The target was 4-hydroxy-4-methyl-2-oxoglutarate aldolase from Pseudomonadota.

Target sequence: MNTTDLCDLLGERIGVLTPLLRDLGGRPRFAGEVVTVKCFEDSSRIKELIVIPGQGKVLVVDAGGSERCAVFGDMSAATAIRNGWEGVVIYGYIRDAEPLAQMDLGMRALGVVPMGSTRRGLGLTELAIDIQGVRCHPGDYLVADENGVVVIPRELTSEALTAVT

Starting minibinder sequence: GIREVYEEALEEAKERGVDESIHVQIELLRYVFKNVFAESDEENSEEAYFQLTDEEWEKARKEVEKYLKELEQ

Backbone model:
Amino acid sequence: MNTTDLCDLLGERIGVLTPLLRDLGGRPRFAGEVVTVKCFEDSSRIKELIVIPGQGKVLVVDAGGSERCAVFGDMSAATAIRNGWEGVVIYGYIRDAEPLAQMDLGMRALGVVPMGSTRRGLGLTELAIDIQGVRCHPGDYLVADENGVVVIPRELTSEALTAVT
Amino acid sequence: GIREVYEEALEEAKERGVDESIHVQIELLRYVFKNVFAESDEENSEEAYFQLTDEEWEKARKEVEKYLKELEQ
Repeated sequence: MNTTDLCDLLGERIGVLTPLLRDLGGRPRFAGEVVTVKCFEDSSRIKELIVIPGQGKVLVVDAGGSERCAVFGDMSAATAIRNGWEGVVIYGYIRDAEPLAQMDLGMRALGVVPMGSTRRGLGLTELAIDIQGVRCHPGDYLVADENGVVVIPRELTSEALTAVT
Repeated sequence: GIREVYEEALEEAKERGVDESIHVQIELLRYVFKNVFAESDEENSEEAYFQLTDEEWEKARKEVEKYLKELEQ
């Protein structure tokens, strides 16, 4: 399954993220059912989700693009991996770039900053978010590879995945 | 009790159209914190919940898994 075949199949019905996010993880190809977070300079909701079993799921985060601090790092990545998450896609910043590049987790983010964020219980989970020009809903399906990141609406996922596999 | 939390979370997830498993587990994590891990002298605050160590989070996650196996029979 790859993003170019999915684009050929679905045309304008697939969401294609604009190509600003960098590949910062150790797993260049990943896919899963979308789970969403919206936050700002606070990693609380990310932490809450990654401790839950996440096999077949991708965490998608609108962190507001704040350059002041990272909302994700190597400790969070280790937690996500232990719980089976496929990857994390962030409109925002991460830290611990070298360890993350060696870890078996999908990771797309704007970039890297060294400052950590707070954990004050701020943010929202399980809502629609906007990321890189795409309205992404919980339950949509995200696919990432060397060509980019796409989001398949939940109602199209079963047919799309069957057609390309 | 925990069955009531489970059933209310499941119904809410259906109403909102979100992943039932994810939503239920979030609510059960909060329940486990309040009823299993809260210290007698500490405030049961959302801030304290998010300040748990990795070990405490893993313990809470495993407790939730145990409850889910019982509740989903």

All structures and outcomes here were computed, so statements about binding describe how good an interface was predicted to be, with no experiment behind them.

## Mutant 1: W57M+R61M

Both mutations lay in the binder's fourth helix, where Trp57 rested against the target's Lys47, Glu48 and Val51, and Arg61 against Val51. Predicted binding was stronger than for the starting sequence, and this became the working design.

Met57 still touched Glu48 and Val51, while Met61 met the target's Ile52, which binder Leu29 let go. Binder Asp54 gained a hydrogen bond to target Thr79, and binder Glu58 reached Val51 and formed a salt bridge with target Arg82. The flexible methionines may have let the helix settle more snugly, though neither could be credited alone.

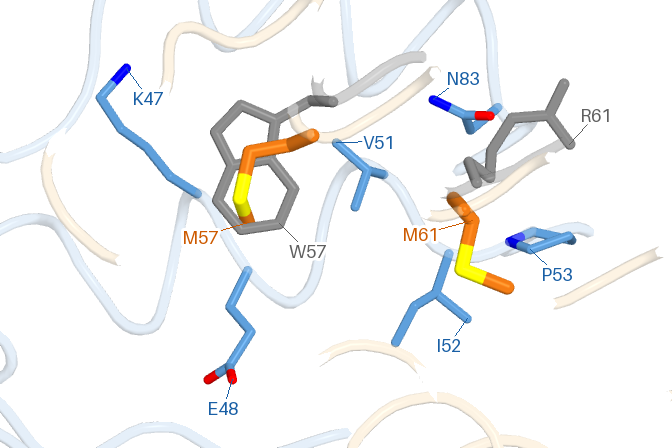
W57M+R61M near the target's Lys47, Glu48, Val51 and Ile52, with old side chains in gray, new ones in orange and target residues in blue. These views use one predicted model apiece and draw its polar contacts as dashes; the text follows the consensus of the predictions, so the two can differ.

## Mutant 2: R30L+F50Y

Arg30, in the binder's second helix, formed a salt bridge with target Glu48 while lying close to target Arg45. Phe50, in the third helix, sat against the target's Ser44 and Gly121. The mutant ranked far lower than the working design and was dropped.

It could not be placed reliably on the target, leaving no new contacts to read. Losing the salt bridge, pushing a hydroxyl into a close-fitting site, or both could have been responsible.

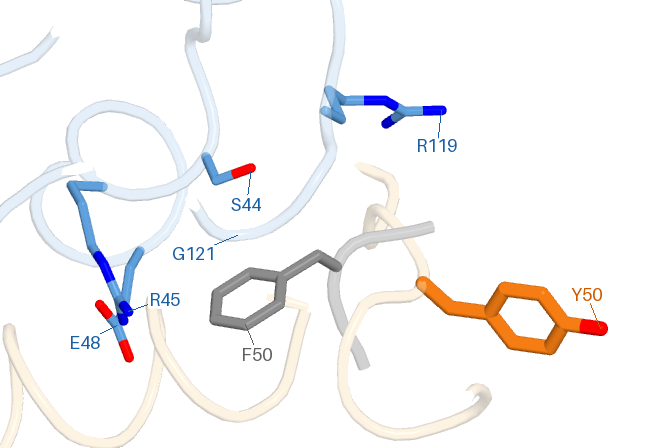
F50Y overlaid on the working design's pose, beside the target's Ser44, Arg45, Arg119 and Gly121.

## Mutant 3: D19T+I22T

The binder's loop residue Asp19 paired with target Lys57 but also lay near the like-charged target Glu33. Ile22, in the second helix, touched the target's Val35 and Lys57. The pair was predicted to be tolerated, without real gain, and was not kept.

Thr19 touched and hydrogen-bonded to Glu33, and Thr22 retained only Val35. Relief of the repulsion probably offset the lost contacts with Lys57.

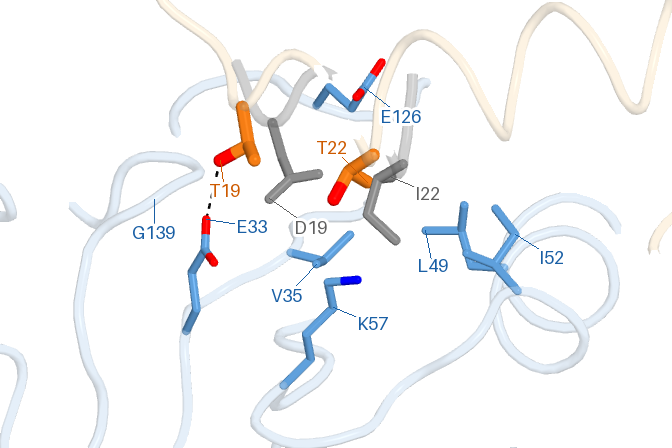
D19T+I22T with the target's Glu33, Val35 and Lys57.

## Mutant 4: L52K+E58D

Leu52, in a binder loop, hydrogen-bonded through its backbone to target Arg119. Binder Glu58 leaned on the target's Val51, paired with Arg82 and hydrogen-bonded to Asn83. This mutant was predicted to bind more weakly, so the working design stood.

Lys52 preserved the backbone bond, but Asp58 kept only the salt bridge. Packing also disappeared between binder Ile26 and target Glu126, and between binder Met57 and target Glu48. Aspartate was plausibly too short to do all that glutamate did, although the lysine may have contributed.

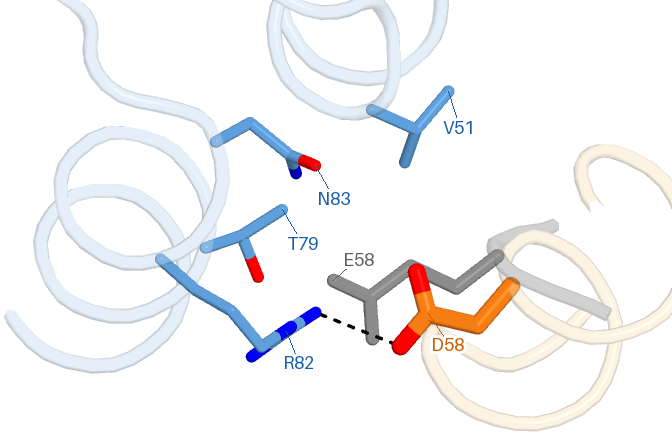
E58D among the target's Val51, Thr79, Arg82 and Asn83.

## Mutant 5: I22Q+R30K

Along the binder's second helix, Ile22 covered the target's Val35 and Lys57, and Arg30 paired with target Glu48. Predicted binding was weaker with these mutations, and they were discarded.

Gln22 touched target Leu49 instead, and Lys30 found no lasting partner. Binder Arg16 gained a salt bridge to target Glu126, but the binder's Gly17, Ile26 and Asp54 lost contact with the target's Arg154, Glu126 and Thr79, respectively. Positive charge alone seemed insufficient to hold Glu48, perhaps because lysine lacks arginine's reach and broad guanidinium group, but the polar Gln22 could also have cost something.

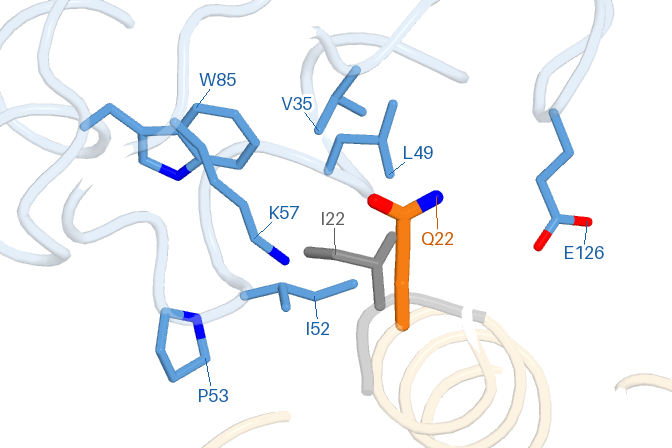
I22Q beside the target's Val35, Leu49, Lys57 and Trp85.

## Mutant 6: D19H+I26R

Binder Asp19 was the partner of target Lys57, and Ile26, in the second helix, lay against the target's Leu49 and Glu126. The combination was predicted to be severely damaging and went no further.

No dependable binding pose emerged. A long, charged arginine may have fitted poorly against Leu49, while histidine would have given up the salt bridge.

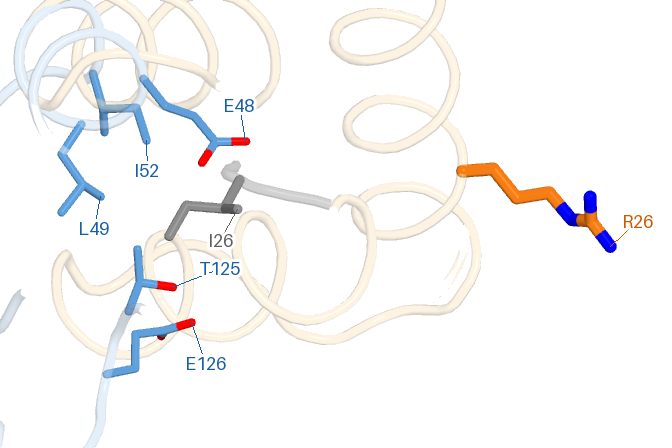
I26R superimposed on the working design's pose, near the target's Glu48, Leu49, Ile52 and Glu126.

## Mutant 7: E39D+M61R

Glu39 sat in a binder loop with no consistent target contact, while binder Met61, here returned to arginine, touched target Ile52. The ranking was essentially unchanged, and the working design was retained.

Asp39 likewise had no partner. Arg61 lay against target Val51 and hydrogen-bonded to its backbone, while binder Asp54 lost its bond to target Thr79. This looked like an even trade, and hinted that W57M had mattered more than R61M in the first mutant.

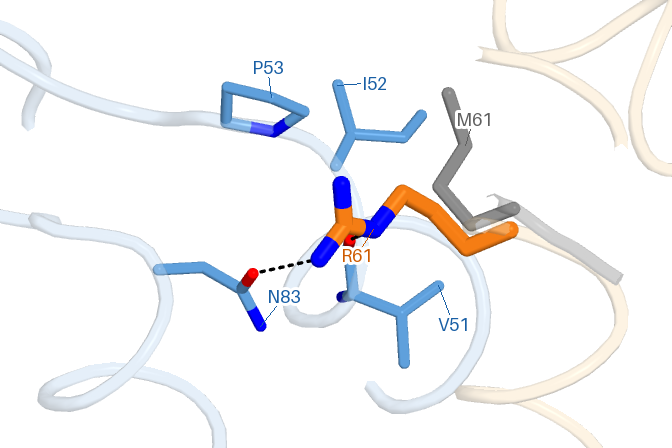
M61R next to the target's Val51, Ile52 and Pro53.

## Mutant 8: Q25N+S45V

Gln25, in the binder's second helix, rested on target Ile52, whereas Ser45, in its third, made no regular contact. The mutant ranked higher and became the working design.

Asn25 stayed on Ile52, and Val45 remained unengaged. Binder Ile22 now reached target Trp85, while binder Met57 left target Glu48. The shorter amide might have allowed the second helix to sit closer, but the contacts did not establish which mutation helped.

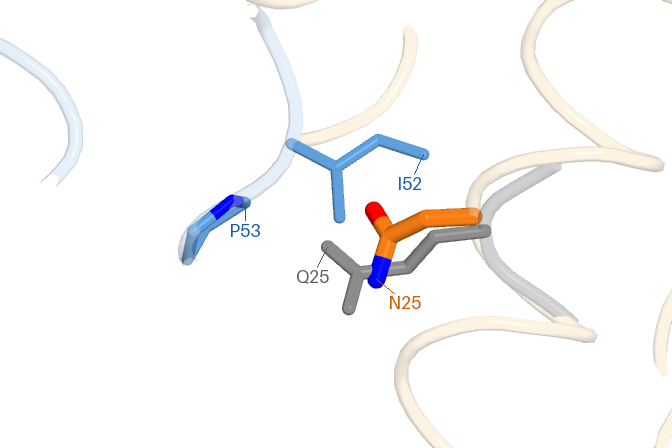
Q25N alongside the target's Ile52 and Pro53.

## Mutant 9: N25Q+M61R

Both mutations restored starting residues. In the working design, binder Asn25 touched target Ile52, and binder Met61 now touched target Val51. The mutant was predicted to bind more weakly and was set aside.

Gln25 still met Ile52, and Arg61 spread over the target's Val51, Ile52 and Pro53, hydrogen-bonding to the Val51 backbone. These richer contacts did not explain the decline. Since M61R had been tolerated in mutant 7, losing Asn25 was the likelier cause.

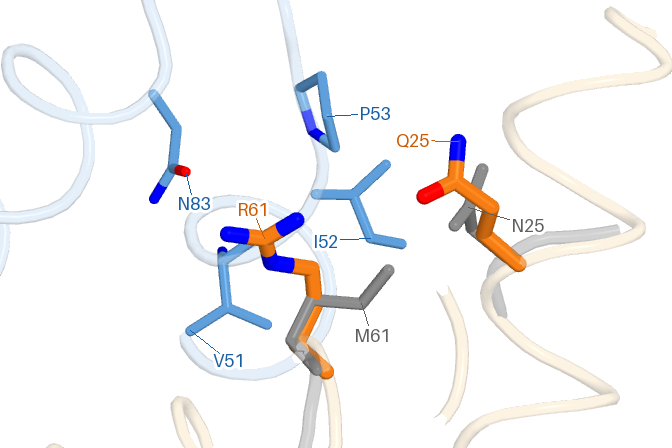
N25Q+M61R with the target's Val51, Ile52 and Pro53.

## Mutant 10: L29F+F50Y

Leu29, in the binder's second helix, only grazed the target's Glu48 and Val51. Binder Phe50 nestled against the target's Ser44, Arg45 and Gly121, with a backbone hydrogen bond to Arg119. Predicted binding was much weaker, and neither mutation was kept.

Phe29 scarcely reached Glu48. Tyr50 lay on Arg119 and Gly121, without Ser44, Arg45 or the backbone bond, and binder Gln51 also lost its bond to Arg119. Binder Met57 traded the target's Val51 for Lys47 and Glu48. Both F50Y mutants had now fallen sharply, suggesting that the site had no room for the hydroxyl, although F50Y was never tested alone.

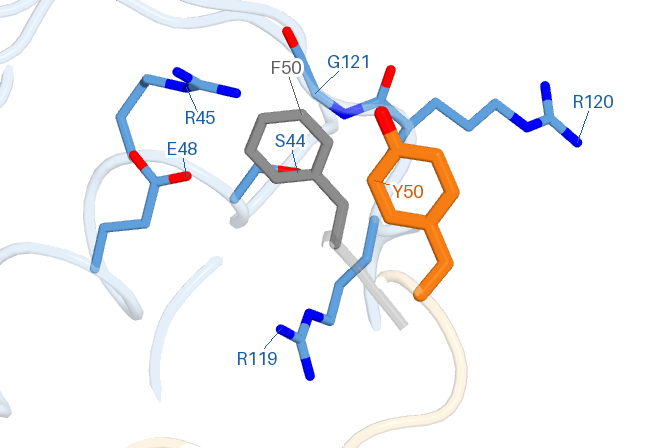
F50Y amid the target's Ser44, Arg45, Arg119 and Gly121.

## Mutant 11: R16E+L29M

Arg16, in the binder's first helix, hydrogen-bonded to the backbone of target Glu126, and binder Leu29 brushed the target's Glu48 and Val51. This pair ranked lower and was not carried forward.

Met29 made fuller contact with Glu48 and Val51, but Glu16 held nothing steadily. Placing a negative charge near the acidic Glu126 may have outweighed any benefit from the packing.

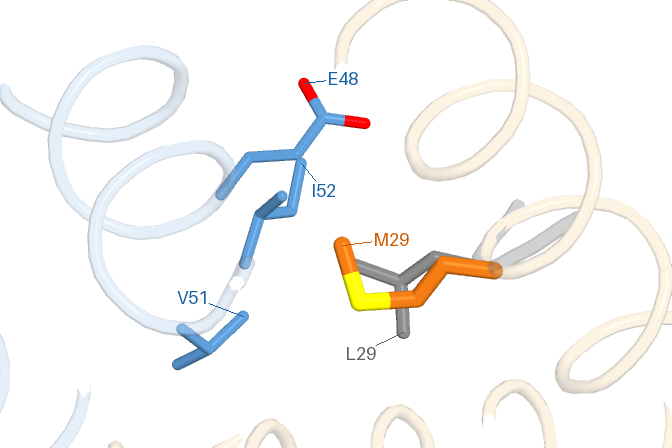
L29M facing the target's Glu48, Val51 and Ile52.

## Mutant 12: D19K+D54L

The binder's Asp19 and Asp54 formed salt bridges with the target's Lys57 and Lys47, respectively. Replacing both was predicted to be highly damaging, and the working design stayed as it was.

The binder's position became too uncertain to assign contacts. Neither replacement could pair with a lysine, and Lys19 might have repelled Lys57, so lost charge complementarity was a reasonable explanation.

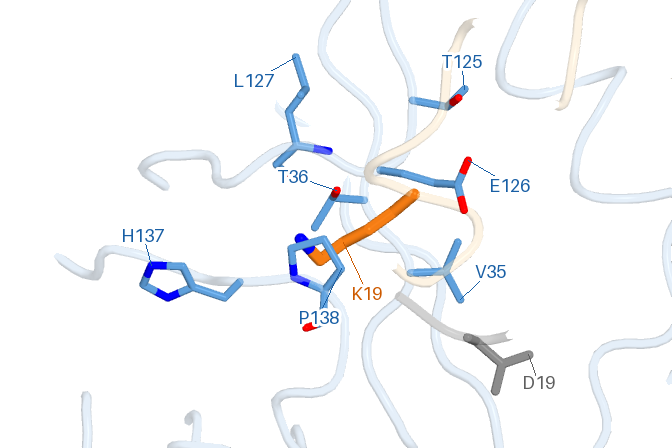
D19K laid onto the working design's pose, near the target's Val35, Glu126, His137 and Pro138.

## Mutant 13: V18F+Y49E

Val18, in a binder loop, touched the target's Glu126 and Pro138. Tyr49, in the binder's third helix, lay against target Glu48 and hydrogen-bonded to it. Predicted binding stayed about the same, and the mutations were not adopted.

Phe18 kept only Glu126, and Glu49 had no stable contact. Binder Arg16 lost its bond to Glu126, and binder Phe50 lost the target's Ser44 and Arg119. However, the binder's Leu29 and Arg30 closed onto Glu48, and Arg30 hydrogen-bonded to target Thr125, which may have compensated.

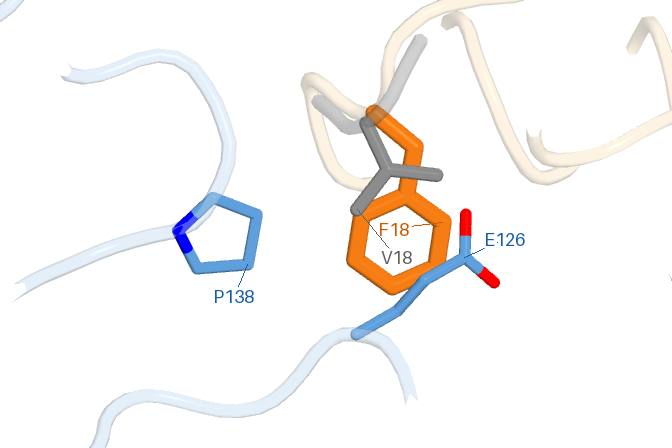
V18F beside the target's Glu126 and Pro138.

## Mutant 14: F33Y+E63V

Neither Phe33, in the binder's second helix, nor Glu63, in its fourth, consistently touched the target. The mutant was predicted to bind more tightly and took over as the working design.

Tyr33 and Val63 were equally unengaged, and the only new contact was packing between binder Asp54 and target Thr79. That offered little explanation, though an indirect effect on the binder's fold or charge was possible.

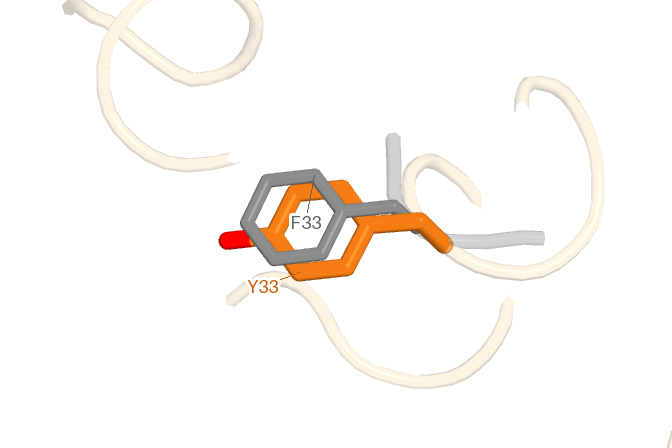
F33Y, with no target residue near enough to be drawn.

## Mutant 15: D19Y+R30K

Binder Asp19 paired with the target's Lys57 near Glu33, and binder Arg30 with the target's Glu48 near Arg45. The mutant ranked far lower and was abandoned.

No trustworthy pose was obtained. R30K had accompanied a smaller decline in mutant 5, so a bulky, uncharged residue at position 19 may have added to the harm, perhaps leaving both salt bridges broken.

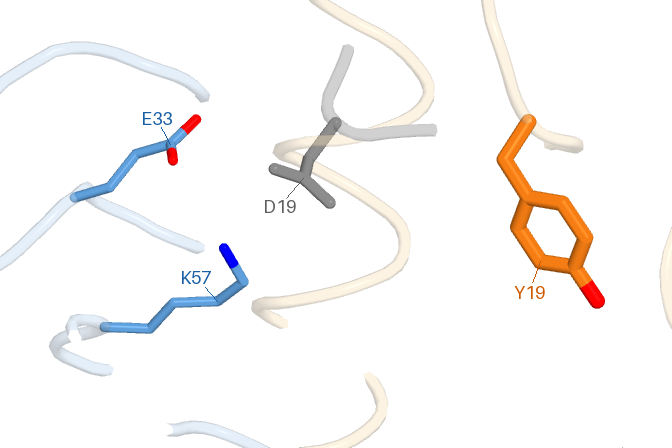
D19Y placed on the working design's pose, with the target's Glu33 and Lys57.

## Mutant 16: E27Q+K34A

Glu27 and Lys34 both lay in the binder's second helix without persistent target contacts. Replacing these charged residues was predicted to be advantageous, and both mutations were kept.

Gln27 and Ala34 made no lasting contacts either, and binder Asp54 lost its packing on target Thr79. The contacts did not account for the gain, which might have come from helix stability or longer-range electrostatics.

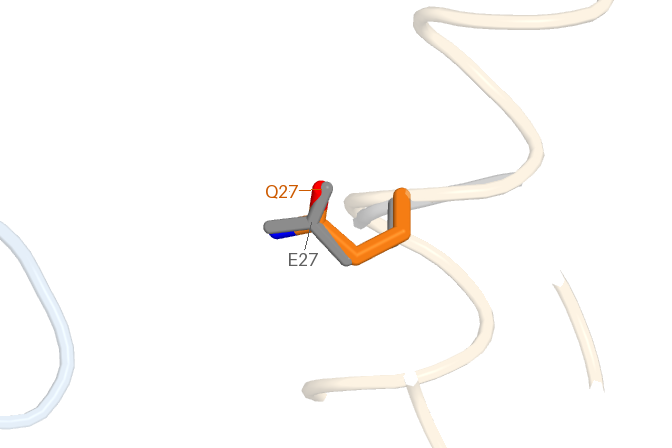
E27Q, with no target residue within drawing distance.

## The final design

Mutant 16 was the best overall and ranked far higher than the start, with a confidently predicted interface. It carried Q25N+E27Q+F33Y+K34A+S45V+W57M+R61M+E63V.

Final sequence: GIREVYEEALEEAKERGVDESIHVNIQLLRYVYANVFAESDEENVEEAYFQLTDEEMEKAMKVVEKYLKELEQ

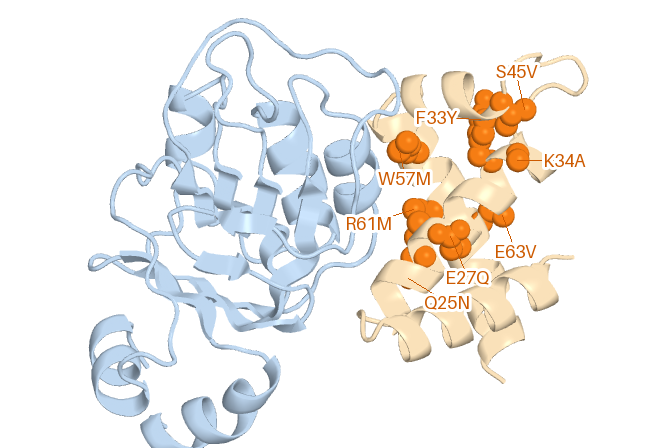
The whole final complex, with the target in pale blue, the binder in pale orange and side chains that differ from the start as orange spheres.

## What the predictions favored

The predictions favored a binder with well-fitted hydrophobic side chains: Ile22 on the target's Val35, Lys57 and Trp85, Ile26 on its Leu49 and Glu126, and Phe50 on its Ser44, Arg45 and Gly121. Around the target's Val51 and Ile52, they favored methionine at binder position 57 and the short amide of Asn25, while position 61 appeared to accept methionine or arginine.

Complementary charges accompanied this packing, with the binder's Asp19, Arg30, Asp54 and Glu58 meeting the target's Lys57, Glu48, Lys47 and Arg82, respectively. Hydrogen bonds tied binder Arg16 and His23 to target Glu126, and binder Gln51 and Leu52 to target Arg119. Binder positions 18 and 49 seemed more forgiving, and uncharged residues at the noncontacting positions 27, 34 and 63 accompanied predicted gains.

Because mutations came in pairs, the warnings remained inferences. The predictions argued against tyrosine at binder position 50, arginine at 26, glutamine at 22 and glutamate at 16, and against replacing Arg30 or Asp54 or shortening Glu58. At position 19, they favored a small polar residue, aspartate or threonine, over histidine, lysine or tyrosine.